# Mutations in a minibinder for 6-carboxy-5,6,7,8-tetrahydropterin synthase

The target is 6-carboxy-5,6,7,8-tetrahydropterin synthase from Pseudomonadota.

Target sequence: MEIFVKFDFAASRRLTKLPEAHPCSRVHGHTFEVQITLVGEVDPSTGFMVDFSFVEQKLDDVKAVVDHRYLNDINGLENPTTEILAQWLWQYLSRDLSTLTTISVQEHYSRGVTYRGD

Starting binder sequence: RTVKADGLTIEIDEDDLDNVVVTNDDTGKTVTLSMELGKDYNEVDEDYAEILGVEAASFSYDESHDKSMAFIVVNPKTNLFIERDKDGVEVVIR

The two are predicted to dock like this:
């Protein structure tokens, strides 16, 4: 069984490894849309794979860290590319979500990254 | 109405949500932020940051929520978010 849960947050960032002429070397902001997937077995005694309220609480916890923040001020996000942000979210959430299988992060409706926990 | 944020004054006219006025309290220099709803925004972040004496200013549009967004890094410890939807302007200081 695969399930998904989504959240979003607004944040600003600066990419620190780009030439100064590159627009993203200056501070810019996005609303980031995040989708996670969890893969596991349905418990036959309950009919559930996961408690959605528990998952949503863990998403609320990480949202409280990143929402309305300058990402570069957060430990581990000093160069917060969308790829590094996805990896950072994985490290945060996988501590409590053992069935976590993917994280997708979109900074724009037409493009994003998907991380599978390498 | 008026919001204070670490040496900045943000003035919001409830009858003109498209324009939010931000002033540096020390210099008296002022910019008017275009907060019109839509996909396009003016790219004026370099000039606004210099005029306001802040580290950075950037604009985007949140299509999912129909919000115009301004992101202002006042200093490394103070971040200002100005968010406009069809109903009003909200200011978040972090």

All structures and binding effects here are predictions from computer-generated interfaces, not measurements.

## K to Y at position 39, S to D at position 60

Problem: The starting binder is the first template. What follows from K to Y at loop position 39 and S to D at strand position 60?

Solution: Predicted binding is essentially unchanged, so the template stays. Position 39 makes no lasting target contact with either side chain. S60 grazes target G29, and D60 also reaches target H30 and T31, but just as lightly.

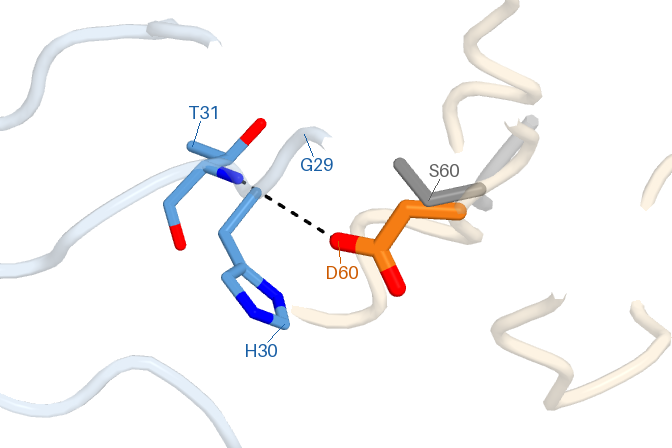
S to D at position 60 near target G29, H30 and T31, with the old side chain gray, the new one orange and target residues blue. Each close-up shows one of several predicted models, with close polar atoms joined by dashes; the description keeps to bonds found in a majority of the models.

## V to I at position 22, S to R at position 64

Problem: How does a variant with V to I at strand position 22 and S to R at loop position 64 compare?

Solution: The modelled interface holds level, and neither mutation is kept. Position 22 stays out of contact. Where S64 only brushes target E33, R64 forms a salt bridge with it, though near the like-charged target K6. That repulsion, and lost packing against target R26 and Y70, may offset the bridge.

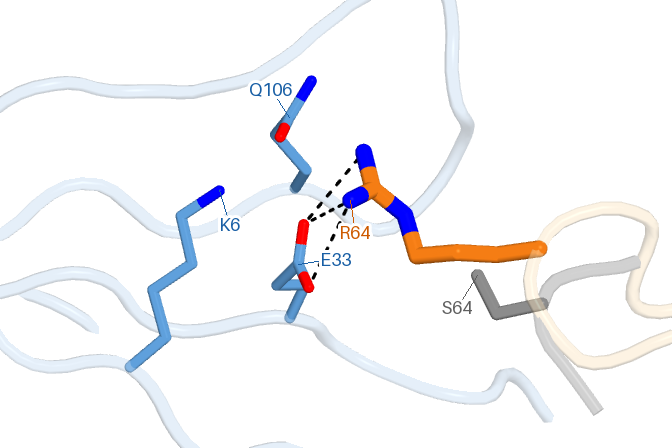
S to R at position 64, with target K6, E33 and Q106.

## A to D at position 56

Problem: What does A to D at strand position 56 do?

Solution: It leaves predicted binding about the same and is not adopted. D56 retains the alanine's contact with target V27, adding a hydrogen bond to that residue's backbone and a salt bridge to target R26. Meanwhile binder F71 loses target A11 and binder V73 loses target Y70, perhaps cancelling the gain.

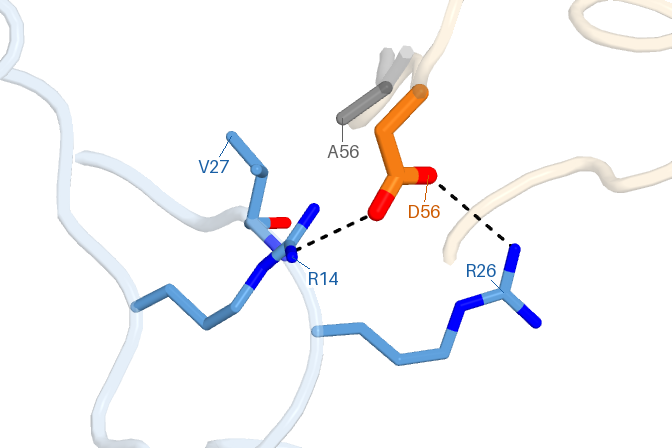
A to D at position 56, with target R14, R26 and V27.

## A to D at position 56, V to R at position 73

Problem: What if A to D at position 56 comes with V to R at position 73, on another strand?

Solution: Predicted binding is stronger, and this variant becomes the template. Binder V73 lies against target V27 and Y70; R73 keeps Y70 and forms a salt bridge with the target's D73. Arginine suits such a spot, offering a long stem for the ring and a charged tip for the acid. D56 simply rests on target V27, while binder F71 gains target V27 and Y70 but loses A11. Since D56 alone is neutral, R73 probably drives the gain, though it is not tested separately.

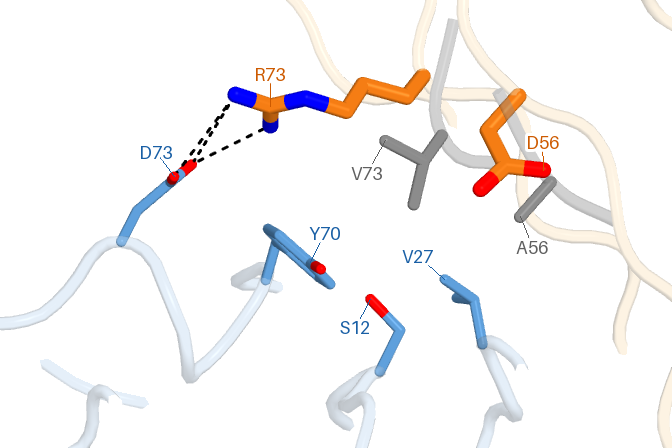
V to R at position 73 and A to D at position 56, with target S12, V27, Y70 and D73.

## D to N at position 62, K to R at position 67

Problem: Do the strand mutations D to N at position 62 and K to R at position 67 matter?

Solution: The prediction hardly moves, and the template stands. N62 trades the aspartate's hydrogen bond to target T31 for a faint touch, and R67 loses the lysine's marginal contact with the same residue. These contacts appear dispensable.

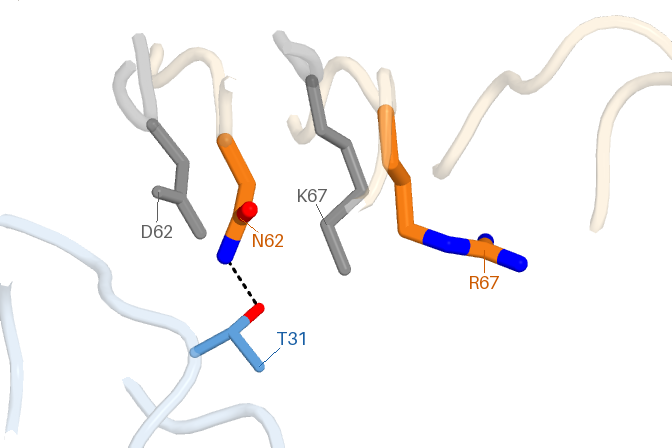
D to N at position 62 and K to R at position 67, with target T31.

## R to K at position 94

Problem: How does R to K at position 94, the end of the binder's last strand, fare?

Solution: Predicted binding is similar, so R94 stays. Both side chains lie against target H68 and R69, placing positive charge near R69. K94 adds a hydrogen bond to the backbone of target D67, which arginine also makes in some models.

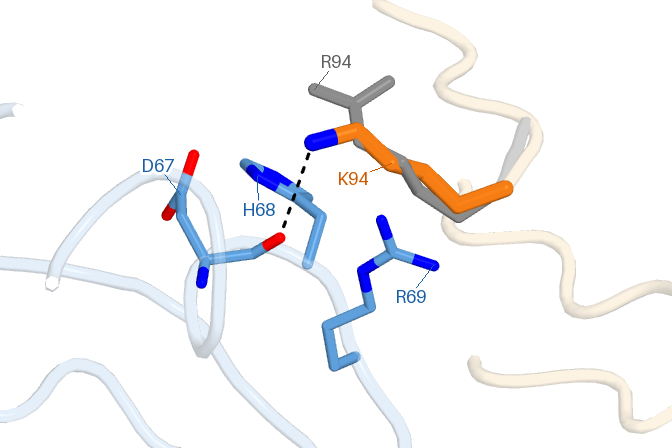
R to K at position 94, with target D67, H68 and R69.

## N to V at position 42

Problem: What is the effect of N to V at loop position 42?

Solution: The modelled interface is no better or worse, and N42 is retained. Asparagine skims target H28, whereas valine has no persistent contact, suggesting a peripheral position.

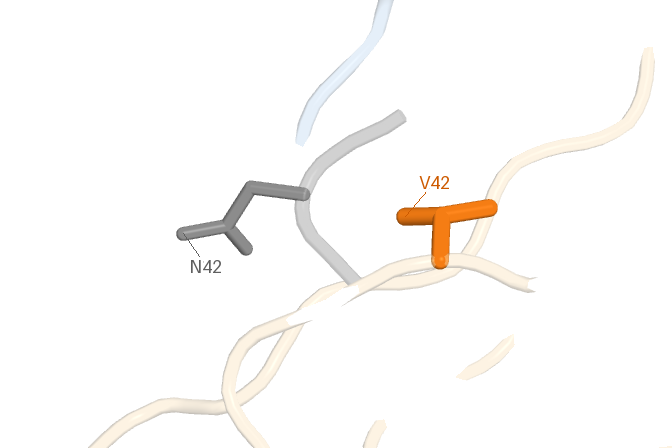
N to V at position 42, with the old binder overlaid on the new pose and no target residue near enough to draw.

## D to F at position 56

Problem: What happens with D to F at strand position 56?

Solution: Predicted binding holds steady, and D56 remains. Phenylalanine leans on target V27 as aspartate does. Binder V44 gains contact with V27, while binder S58 loses a hydrogen bond to its backbone. Position 56 seems tolerant of both size and charge.

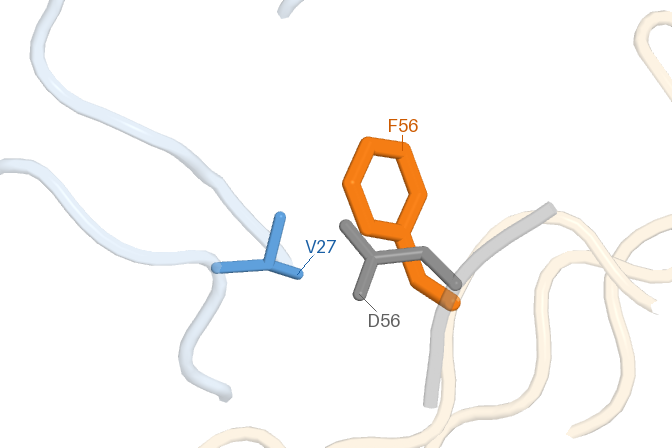
D to F at position 56, with target V27.

## E to R at position 83

Problem: How does the interface respond to E to R at strand position 83?

Solution: The modelled interface deteriorates, so the mutation is dropped. Both residues touch and hydrogen-bond to target H68, and R83 also reaches target A10, but binder F81 loses target S12. The contacts do not clearly explain the result; an acid may suit a patch that includes target H68 and R69 better than a long, positive side chain does.

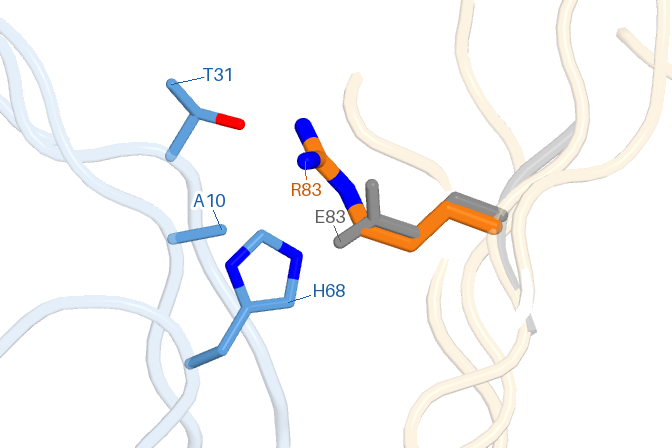
E to R at position 83, with target A10, T31 and H68.

## H to V at position 65

Problem: What comes of H to V at loop position 65?

Solution: There is little change in predicted binding, and the template is kept. H65 contacts target T31 and E33, hydrogen-bonding to the latter. V65 holds only T31, so the bond to E33 looks optional, although new hydrogen bonds from binder N42 and D62 may compensate.

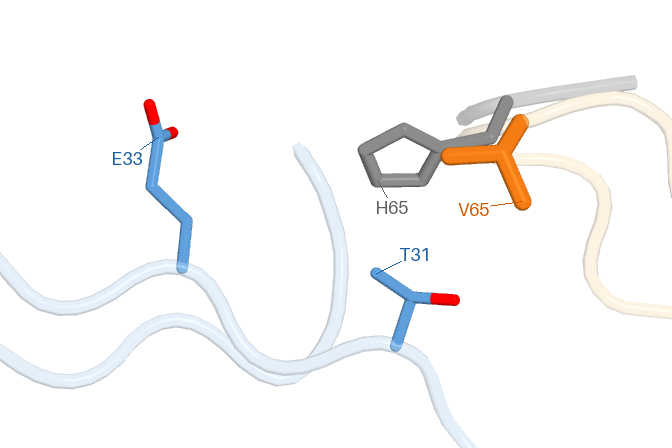
H to V at position 65, with target T31 and E33.

## N to D at position 42, R to K at position 94

Problem: What does combining N to D at position 42 with R to K at position 94 do?

Solution: The variant ties with the template in predicted binding and is set aside. Position 42 swaps a glancing contact with target H28 for one with R26. K94 keeps target H68, bonds to the backbone of D67 and leaves R69. Escaping that like charge brings no evident benefit.

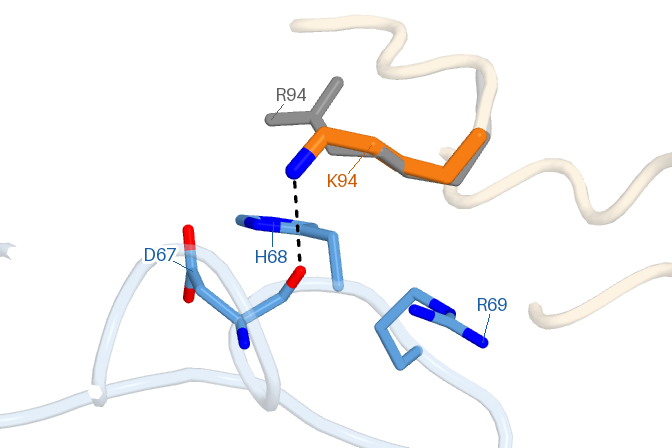
R to K at position 94, with target D67, H68 and R69.

## S to D at position 60

Problem: How does S to D at strand position 60 fare alone, on the template carrying D56 and R73?

Solution: The modelled interface improves, making this the new template. Here S60 touches target G29 and hydrogen-bonds to its backbone. D60 preserves this and adds packing and a hydrogen bond with target H28, while binder S58 loses its bond to the backbone of target V27. A carboxylate plausibly suits this histidine-bearing stretch. Its earlier neutral showing came with Y39 on a different template, so context seems to matter.

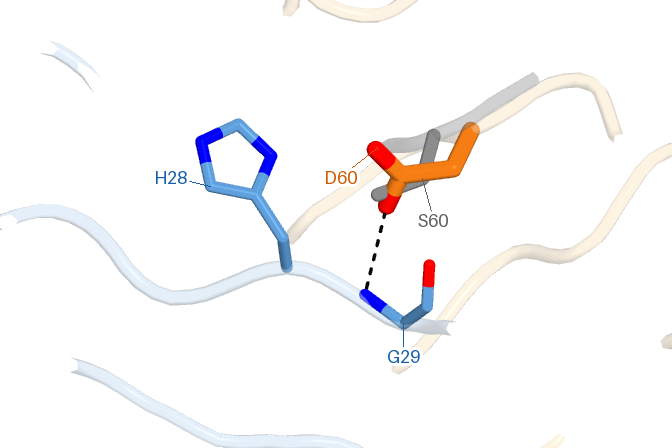
S to D at position 60, with target H28 and G29.

## E to P at position 63, S to R at position 64

Problem: What results from E to P at position 63 and S to R at position 64, neighbours in a loop?

Solution: Predicted binding stays level, and neither is carried forward. P63 gives up the glutamate's slight contacts with target H108 and Y109. Where S64 grazes Y109, R64 forms a salt bridge with target E33 and a hydrogen bond to the backbone of T31. Binder D56 gains a bridge to target R26, but binder D60 loses target H28, so gains and losses may balance.

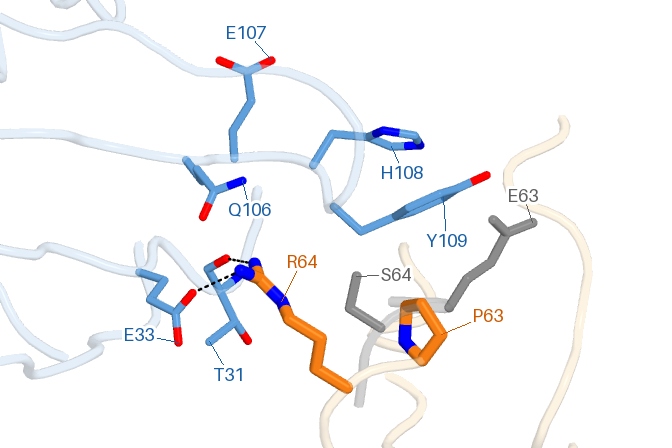
S to R at position 64 and E to P at position 63, with target T31, E33, Q106, E107, H108 and Y109.

## N to M at position 79, F to P at position 81

Problem: What do N to M at position 79 and F to P at position 81, on the same strand, do?

Solution: Predicted binding is far weaker, and the variant is rejected. The model cannot place it reliably, so its contacts are unknown. In the template, N79 lightly meets target Y70 and D73, while F81 nestles among target A11, S12, H68 and R69. Proline removes that ring and tends to disrupt strands, making it the likelier cause, but the mutations are not separated.

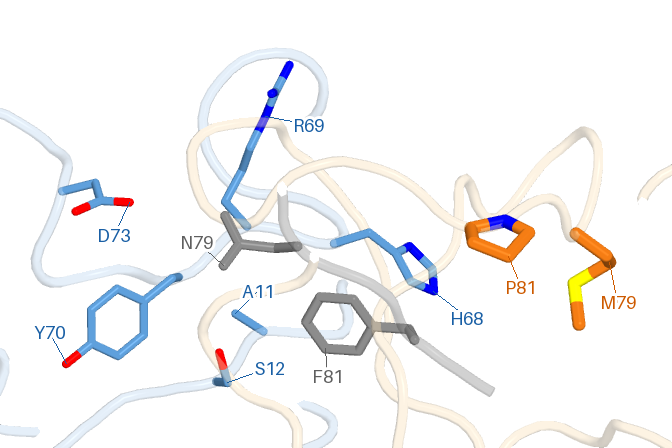
F to P at position 81 and N to M at position 79, overlaid on the earlier design's pose, with target A11, S12, H68, R69, Y70 and D73.

## M to K at position 69

Problem: What is the consequence of M to K at strand position 69?

Solution: The modelled interface deteriorates sharply, so M69 stays. Methionine covers target G29, whereas lysine hydrogen-bonds to target T31 instead. Binder D60 loses target H28, and binder D62 sits near the like-charged target E33. Glycine leaves the backbone exposed, and a nonpolar side chain probably covers it better than a charged one.

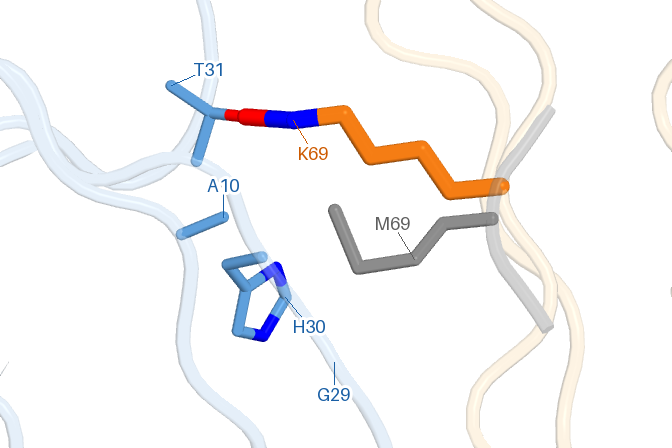
M to K at position 69, with target A10, G29, H30 and T31.

## M to S at position 69

Problem: And what about M to S at position 69?

Solution: Predicted binding is weaker, and the template is unchanged. Serine loses methionine's contact with target G29 and finds no stable replacement. Both substitutions thus point to nonpolar packing here, with lysine's charge perhaps explaining its larger penalty.

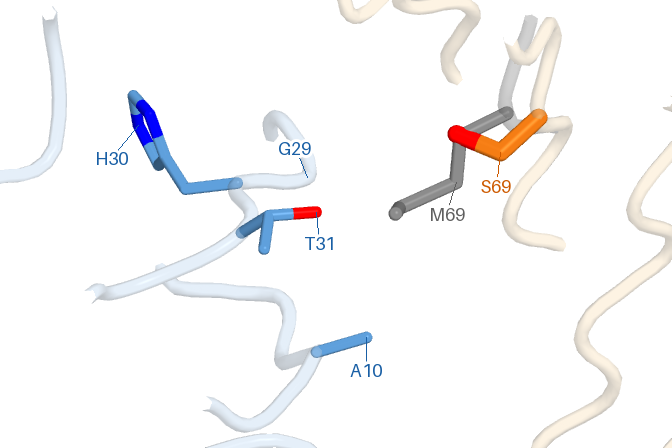
M to S at position 69, with target A10, G29, H30 and T31.

## H to Q at position 65

Problem: How does H to Q at loop position 65 compare?

Solution: This gives weaker predicted binding and is discarded. Q65 hydrogen-bonds to target D8 but abandons the histidine's contacts with T31 and E33. The tolerated valine keeps T31, hinting that this packing counts. However, H65 itself favors D8 in some models, so the contacts are an incomplete explanation.

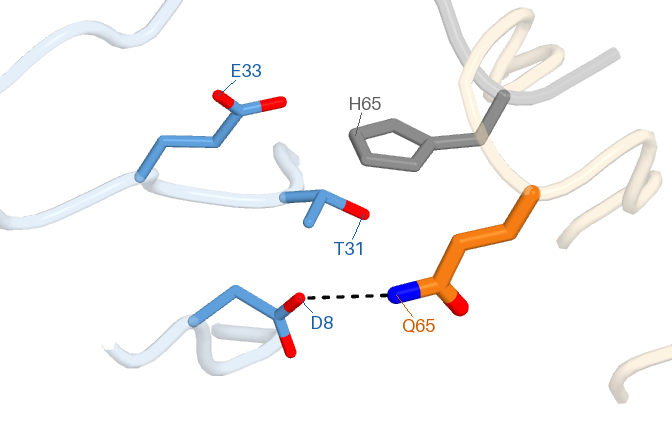
H to Q at position 65, with target D8, T31 and E33.

## S to R at position 64

Problem: What does S to R at loop position 64 do alone, on the template carrying D60?

Solution: Predicted binding is stronger, and the variant becomes the template. In place of serine's faint contact with target Y109, arginine lies along target E33 and forms a salt bridge. Binder D60 shifts from target H28 to H30, and binder D56 and S58 bond to the backbone of target V27. The bridge probably helps, but it also appears in the neutral variants with I22 or P63, so its value seems to depend on the surrounding sequence.

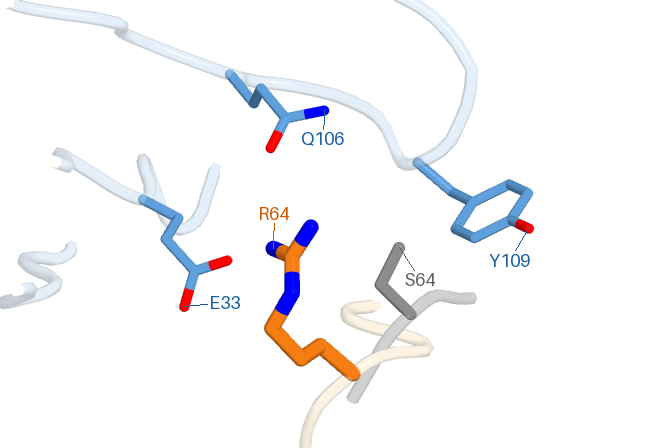
S to R at position 64, with target E33, Q106 and Y109.

## The resulting design

The best design carries A to D at position 56, S to D at position 60, S to R at position 64 and V to R at position 73. Its predicted binding is far stronger than the starting binder's, and its interface is modelled with confidence.

Final binder sequence: RTVKADGLTIEIDEDDLDNVVVTNDDTGKTVTLSMELGKDYNEVDEDYAEILGVEDASFDYDERHDKSMAFIRVNPKTNLFIERDKDGVEVVIR

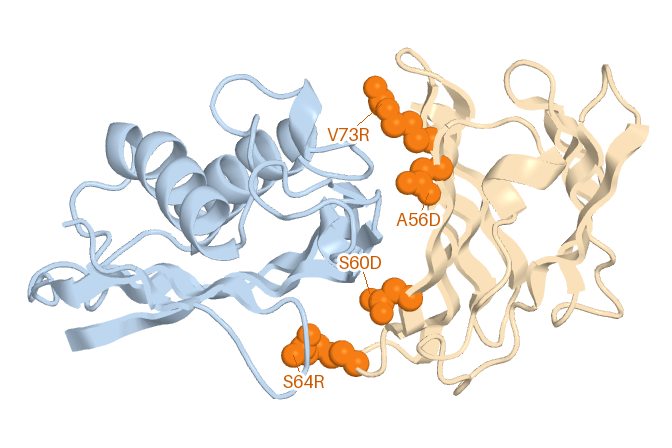
The whole final complex, with the target pale blue, the binder pale orange and side chains that differ from the start as orange spheres.

## What this target wants

The predictions favor a nonpolar centre on the binder's strands: M69 over target G29, F71 against target A11, S12, G29 and H30, and F81 against target A11, H68 and R69. F71's role is inferred from contacts alone.

Around that centre they favor matched polar partners: arginine at binder position 73 for target Y70 and D73, arginine at 64 for target E33, aspartate at 60 for target H28 to H30, and glutamate at 83 for target H68. Binder positions 42, 56, 62, 67 and 94 tolerate the changes tried, and 65 accepts histidine or valine.

They disfavor lysine or serine at binder position 69, arginine at 83, glutamine at 65, and M79 combined with P81. An extra hydrogen bond or salt bridge does not by itself ensure stronger predicted binding, especially when existing packing is lost.